A proline sat within a helix, an unusual place for a residue whose ring leaves it no backbone hydrogen to donate. Around it lay alanines, valines and leucines, and a little further along the chain came a short strand. This was the site on our target, a DUF721 domain-containing protein from Terriglobus, and the binder facing it was a nanobody.

The target sequence was: MQTMRDLLRSVLGDSLSALPPVERLAAAWPVAAGSSIAVHSLVARLEGTVVTVHVADRAWLQQLRSMTPQLRGELSRIARVPLTDILFEYSHD

The starting nanobody was: DVQLVESGGGSVQAGGSLRLSCAASGKTSSIVAMGWFRQAPGKEREGVAAGLTLIPMTYYADSVKGRFTVSLDNAENTVYLQMNSLKPEDTALYYCAAAERFGGMYLRPKRYAYWGQGTQVTVSS

The predicted pose of the binder on its target:
């Protein structure tokens, strides 16, 4: 199961090397979070080492916040951008 | 700029299948996602299915999962939507769209910069 995801992470990392950090995070987000989460969320901005992710459904906020350590680690690894935190904010679409 | 041309719409009875195609032309190298949207009379345009150009990740609205399949042919700059087990509630004008911005929310219309003219799908009971 994780073998395909690992291959996608490697290919995406190589393909993104020329982009600015915030765009690398944005492109990596669907791979790090998975399609179910990425349908409802979007990388909005990077300030220092803290990335902000907008979430279109308030019901998802508590669940996503509880997953922060895993999501931060995966996102940072795939995008090759150092991160200390992810902030999840509700943003009505 | 990018131009998108849909084809494959039509009328079918419930339970039937249709396959939509959308060819992209112009400055297609900037496209990071292609998707299908639909709009029924009196309703807002909604995301149906989308795929990324760099990796084989796809997204589906819950109402079409298991029945619809999106696929991309990057060599032909073409996105397809295979629609099986069609229901009357699938009746709508279907649009092809292309996005230039990474980030997520690939079933949301605001993510997409380029749009086709639409192709009608009508499913009769």
């Amino acid at each position: 199961m994780q073998t395909m995801r690992d291959l996608l992470r490697s290919v995406l990392g190589d393909s993104l090397s020329a982009l600015p950090p915030v765009e690398r995070l944005a492109a990596a987000w669907p791979v790090a979070a998975g399609s179910s989460i990425a349908v409802h969320s979007l990388v909005a901005r990077l300030e220092g080492t803290v990335v902000t992710v907008h979430v279109a459904d308030r019901a998802w906020l508590q669940q996503l916040r509880s997953m922060t350590p895993q999501l931060r680690g995966e996102l940072s690894r795939i995008a090759r951008v150092p991160l200390t935190d992810i902030l999840f904010e509700y943003s009505h679409d | 700029d990018v131009q998108l041309v849909e084809s494959g719409g039509g009328s079918v009875q419930a339970g039937g299948s249709l396959r939509l195609s959308c060819a992209a032309s112009g400055k297609t190298s900037s496209i990071v996602a292609m998707g299908w949207f639909r709009q029924a009379p009196g309703k807002e345009r909604e995301g149906v299915a989308a795929g990324l150009t760099l990796i084989p990740m796809t997204y589906y609205a819950d109402s079409v999962k298991g029945r619809f399949t999106v696929s991309l042919d990057n060599a032909e700059n073409t996105v397809y939507l295979q629609m099986n087990s069609l229901k009357p509630e699938d009746t709508a004008l279907y649009y092809c769209a292309a996005a230039e911005r990474f980030g997520g929310m690939y079933l949301r219309p605001k993510r997409y910069a380029y749009w086709g003219q639409g192709t009608q799908v009508t499913v009769s009971s």

Residues were numbered sequentially along each chain, without an antibody numbering scheme. Every structure was computed, and every effect came from a model's rating of the predicted interface, with nothing measured.

At the outset, the nanobody met the target with CDR2 and CDR3. In CDR2, M57 lay against the target's P30, our proline, along with V31, G34 and S35, while Y59 rested on S35 and V39. In CDR3, F102 covered the target's L19, A26 and A27, and L107 leaned on V39. The binder's M105 nestled among H40, S41, L42 and A56. Backbone hydrogen bonds joined the binder's G103 to the target's A26 and V43, and M105 to A38 and S41. In each round, a script mutated the best design so far, which I'll call the incumbent, and the result was compared with it.

Round one combined M57W+G104L, and the pair was predicted to bind more weakly. The model could not place this variant with confidence, so there were no new contacts to read. Methionine had been lying across the target's P30 and V31, and a rigid tryptophan may have fitted that spot poorly. But the binder's G104, which had grazed A38, S41 and L42, changed too, so neither mutation could be blamed alone. The starting design stayed.

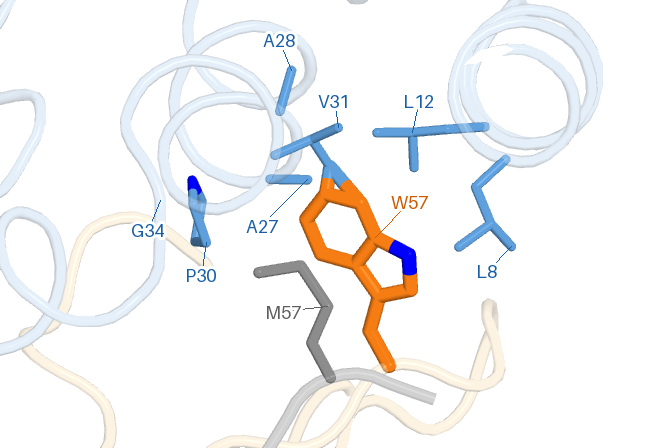
M57W near the target's A27, P30, V31 and G34, with the old side chain in gray, the new one in orange and target residues in blue, as in all the close-ups. In every panel, a dashed line is a polar contact in that particular model; the text goes by what most predictions agree on, which may be fewer bonds.

Round two tried Y59E in CDR2, which was predicted to bind more tightly and became the incumbent. Tyrosine had touched the target's S35 and V39, whereas glutamate kept only V39. Elsewhere, the binder's M57 lost S35, L107 lost V39, and G103 lost its hydrogen bond to V43. With only losses on view, the contacts did not explain the gain.

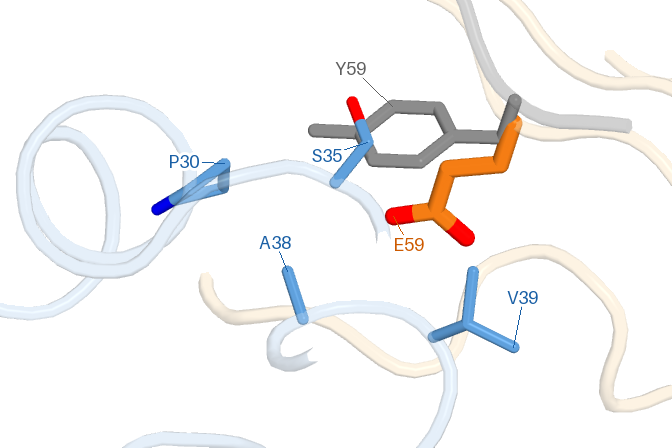
Y59E beside the target's P30, S35, A38 and V39.

With R111Q in round three, predicted binding became much weaker. This CDR3 arginine had lain against the target's L42, and with glutamine no reliable arrangement of the complex emerged. Arginine has a long hydrocarbon stem that can rest on a leucine, so the shorter, neutral side chain may have given up that reach, or a charge that helped organize the loop. R111 was retained.

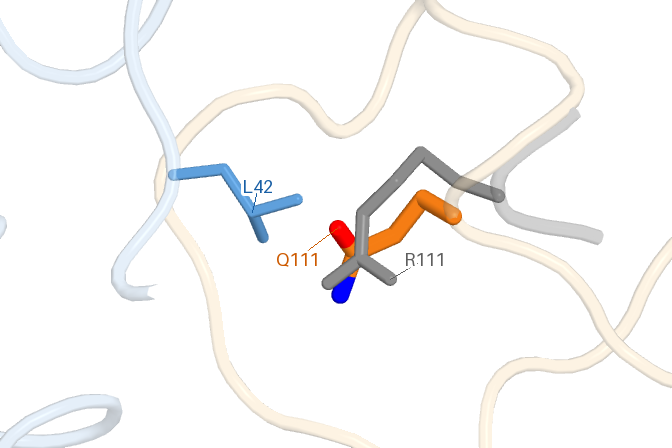
R111Q and the target's L42.

Round four reversed a charge with E59K, and the design was predicted to bind far more weakly. Glutamate had been in contact with the target's V39, while the lysine variant had no dependable docking. The target was rich in arginine, so a positive charge here may have been unwelcome, although glutamate had shown no salt bridge to support that idea. E59 remained for the next round.

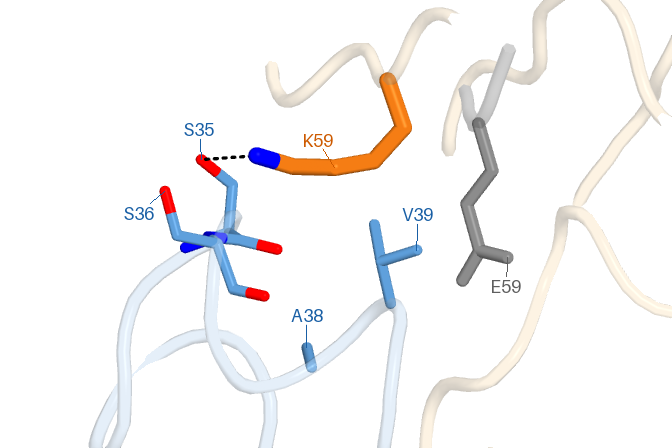
E59K alongside the target's S35, S36, A38 and V39.

In round five came M105F, also predicted to bind much more weakly. The binder's methionine had fitted among the target's H40, S41, L42 and A56, with its backbone hydrogen-bonded to A38. With phenylalanine, the model found no convincing placement. Perhaps this version of the nanobody could not accommodate a stiff ring where a flexible chain had been. The mutation was dropped.

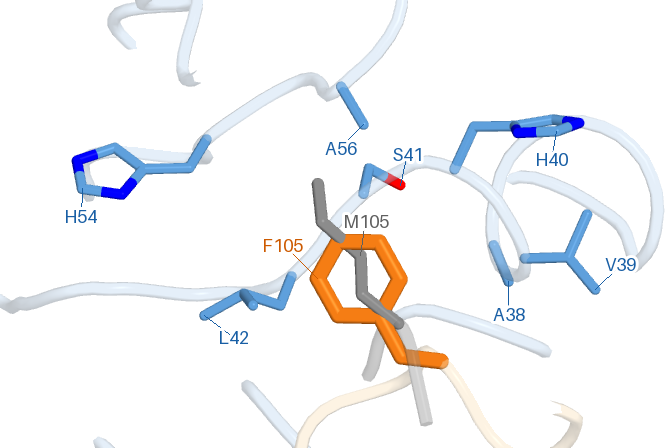
M105F among the target's A38, H40, S41, L42 and A56.

Round six introduced L54P in CDR2, and the prediction was for tighter binding. Leucine had only brushed the target's L16, and proline made no consistent contact with the target, so direct interactions offered no explanation. Proline restricts the backbone, and it may have held the loop in a shape that suited its neighbors. The incumbent now carried P54 and E59.

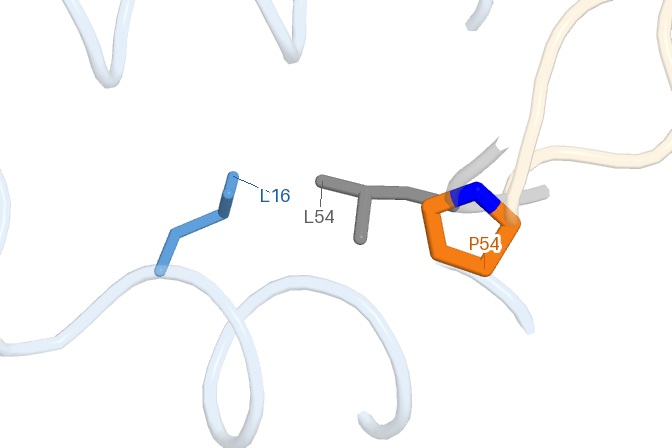
L54P near the target's L16.

For round seven the mutations were E59F+G104L, which together were predicted to bind more tightly. Where glutamate had reached only the target's V39, phenylalanine spread over P30, S35 and V39. An aromatic face against a proline ring and a valine is a good chemical match. The binder's L104 just skimmed S41 and L42, without the light touch glycine had also made on A38, and L107 regained V39.

There were costs as well, since backbone hydrogen bonds disappeared from the binder's T58 to S35, from G103 to A26, and from M105 to A38. Broader nonpolar contact plausibly outweighed them, but the credit belonged to the pair. Both mutations joined P54 in the new incumbent.

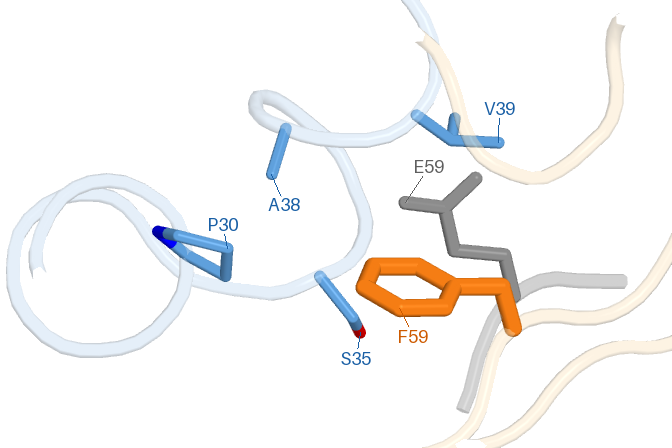
E59F with the target's P30, S35, A38 and V39.

Round eight's R101Y was predicted to weaken binding. This CDR3 arginine had formed a salt bridge with the target's E23, and tyrosine made only glancing contact with that glutamate. A neutral ring cannot replace a charge pair, so the lost bridge was the likely cause. The incumbent kept its arginine.

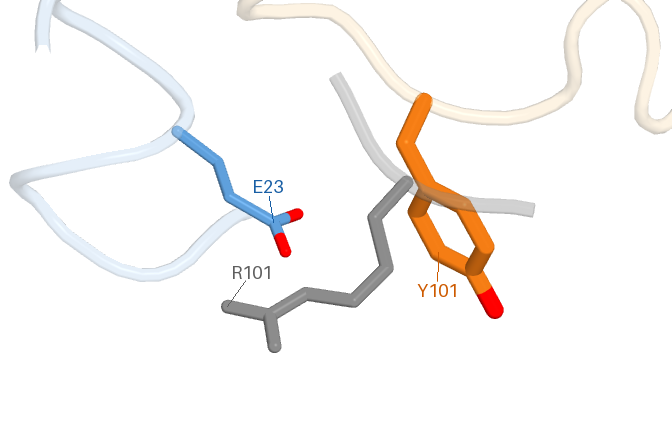
R101Y opposite the target's E23.

K110R, in round nine, left predicted binding essentially unchanged. Lysine in CDR3 had been at the edge of contact with the target's terminal D93, and arginine settled against it more fully. Both side chains are positive, and closer contact with a chain end, which is often mobile, may have been worth little. K110 stayed in place.

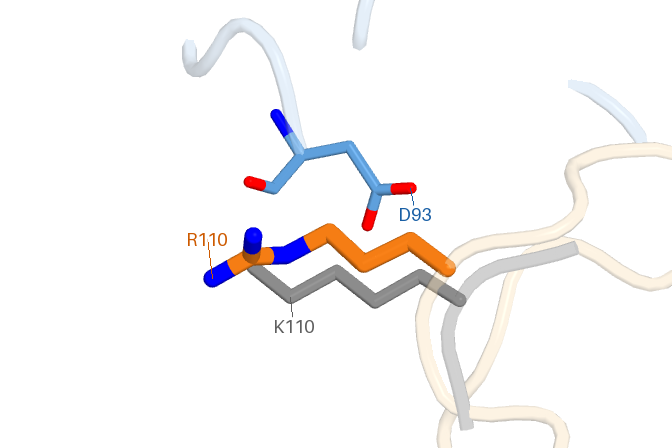
K110R next to the target's D93.

Round ten made the CDR3 mutation Y106R, and much weaker binding was predicted. Tyrosine had touched the target's A26 and P30 only lightly, yet the arginine variant could not be docked with any certainty. So little contact hardly accounted for so large a loss. The ring may have supported the loop, or a charge may have been costly beside that nonpolar helix. The incumbent was unchanged.

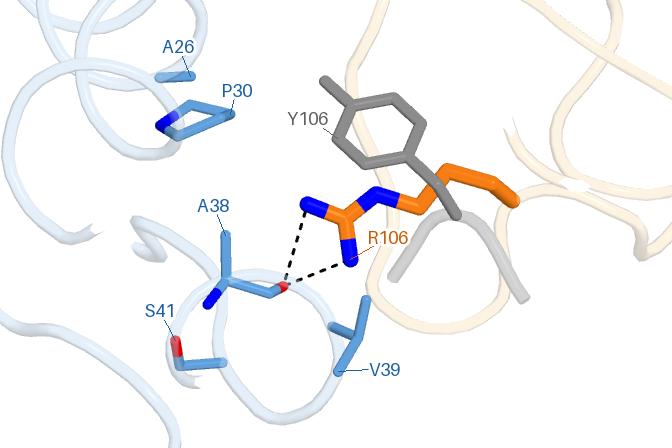
Y106R near the target's A26, P30, A38, V39 and S41.

Round eleven returned to M105F, and this time the design was predicted to bind about as tightly as the incumbent. Phenylalanine kept methionine's contacts with the target's H40, S41, L42 and A56, and extended to D93. The binder's F59 picked up A38, and its R108 formed a hydrogen bond to the backbone of the target's H92. These additions brought no clear benefit, so M105 was kept.

Compare that with round five, where the same mutation carried a heavy penalty. In between, the nanobody had acquired P54, F59 and L104. Tolerance for the ring apparently depended on the rest of the binder, though which of those changes mattered was unresolved.

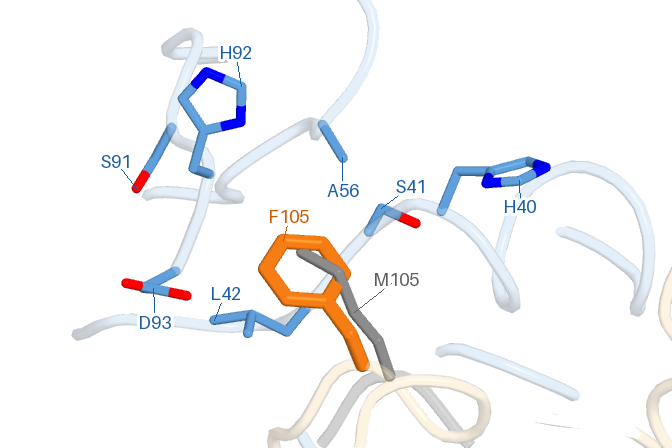
M105F with the target's H40, S41, L42, A56, H92 and D93.

Round twelve paired P54L+F59Y, and the variant was predicted to bind far more weakly. Proline had by now been grazing the target's S15, while leucine found no stable partner. Tyrosine held on to S35 and V39 but lacked phenylalanine's contact with P30, and the binder's I55 came away from the target's L12. The added hydroxyl may have displaced the ring, or losing proline may have loosened CDR2, and this round could not separate the two. It did show that L104, now the only difference from the start, was not enough to sustain the gains. Both reversions were discarded.

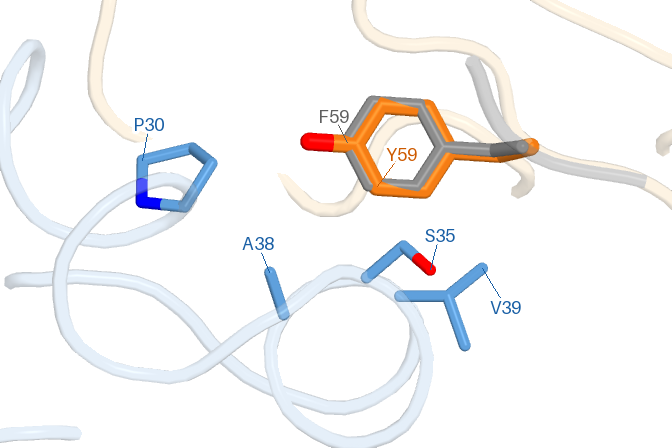
F59Y beside the target's P30, S35, A38 and V39.

In round thirteen, F102L made predicted binding much weaker. The CDR3 phenylalanine had covered the target's A26 and A27, and leucine reached only A27. Alanines leave a shallow, open surface on a helix, which a broad ring probably covered better than a smaller, branched side chain. F102 was preserved.

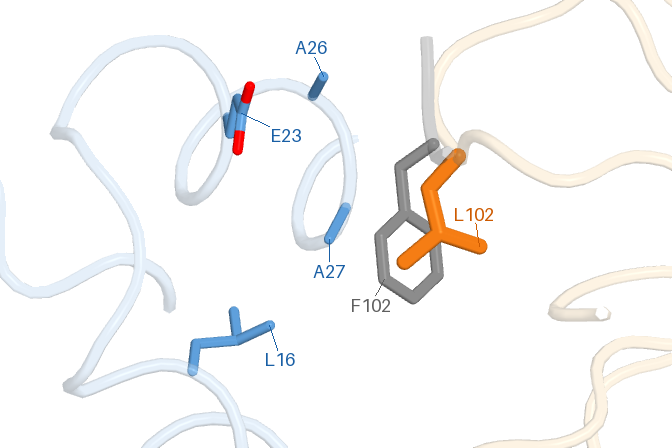
F102L facing the target's L16, E23, A26 and A27.

Round fourteen tested P56V in CDR2, with no appreciable change in predicted binding. Proline had rested against the target's L8, and valine touched it more faintly. Both residues are small and nonpolar, and the snugness of this contact seemed to matter little. The incumbent continued with P56.

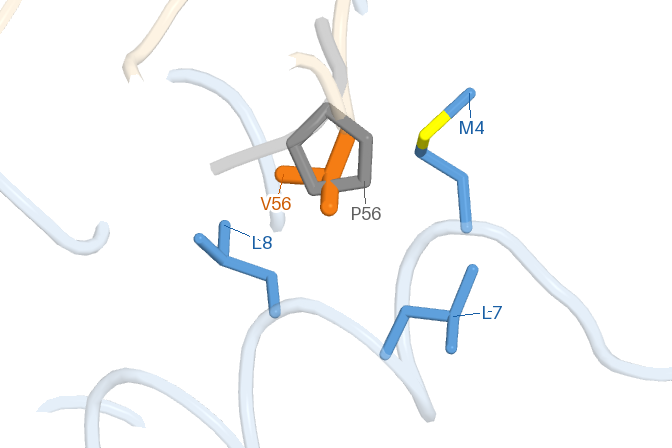
P56V near the target's M4, L7 and L8.

The mutation in round fifteen was L104K, predicted to bind far more weakly. Lysine skimmed the target's S41 and L42 just as leucine had, so the contacts gave no reason for the drop. Uncharged glycine and leucine had both served at this position, which suggested a penalty for putting a positive charge beside L42 without an acidic partner. Leucine stayed.

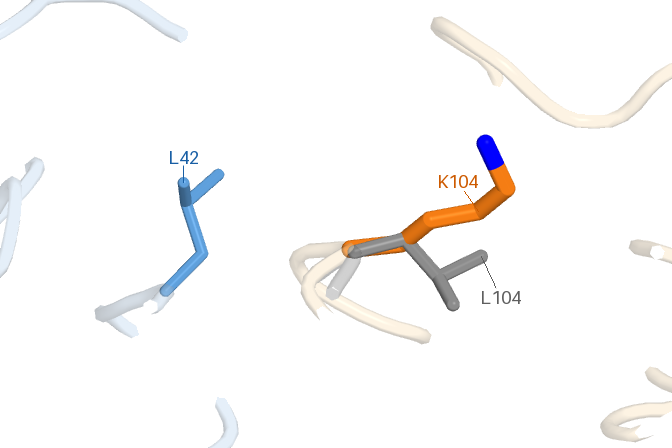
L104K and the target's L42.

Round sixteen tried F102M, for which the model predicted much weaker binding. Methionine touched both the target's A26 and A27, as phenylalanine had. Elsewhere, the binder's M105 gained D93, while I55 lost L12. Taken with the leucine result, this suggested that being hydrophobic and reaching the alanines was insufficient, and that the ring's size and rigidity counted. The mutation was not carried forward.

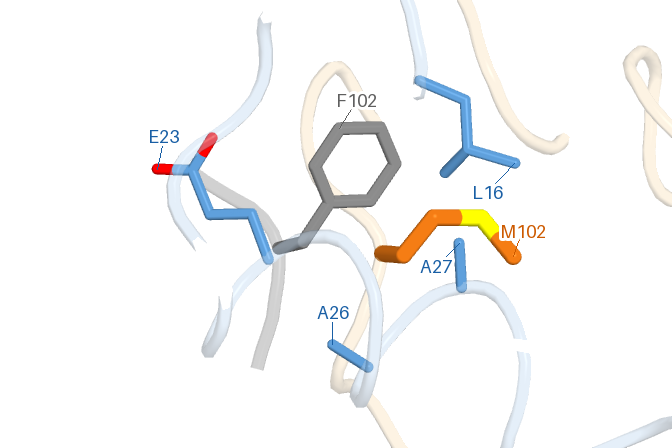
F102M facing the target's L16, E23, A26 and A27.

The best design overall was therefore the one from round seven, carrying L54P+Y59F+G104L relative to the start. It was predicted to bind far more tightly than the starting nanobody, although confidence in its modelled interface was only moderate.

Its sequence was: DVQLVESGGGSVQAGGSLRLSCAASGKTSSIVAMGWFRQAPGKEREGVAAGLTPIPMTFYADSVKGRFTVSLDNAENTVYLQMNSLKPEDTALYYCAAAERFGLMYLRPKRYAYWGQGTQVTVSS

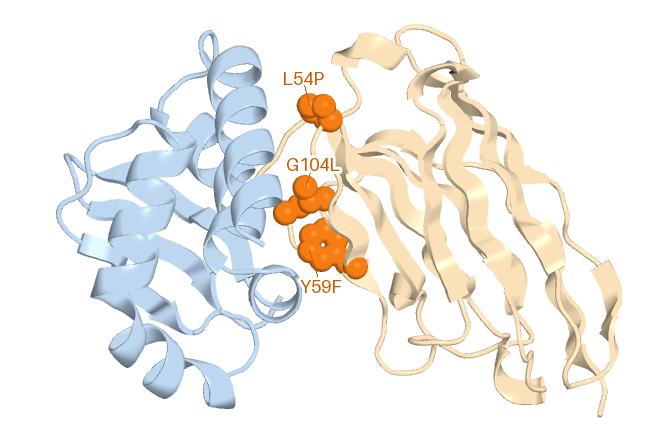
The whole final complex, with the target in pale blue, the binder in pale orange and the side chains that differ from the start as orange spheres.

So what did this target want from a binder? The predictions favored nonpolar cover for its helices. That meant phenylalanine at binder position 102 over A26 and A27, and, as part of a paired change, phenylalanine at 59 over P30, S35 and V39. Around them, the binder's M57 lay on P30, V31 and S35, I55 on L12 and A27, and L107 on V39. Proline was preferred at 54, perhaps for loop shape, while either proline or valine served at 56. By the target's strand, methionine at 105 filled the space at H40, S41, L42 and A56, with phenylalanine tolerated only in the later background.

Positive charge looked useful where it had a partner, with the binder's R101 bridging to E23 and R108 to D93, though only the former was tested by mutation. The predictions also favored keeping R111 and Y106. They argued against lysine at 59 or 104, arginine at 106, and leucine or methionine at 102, and they gave no reward simply for adding contact with the target's tail.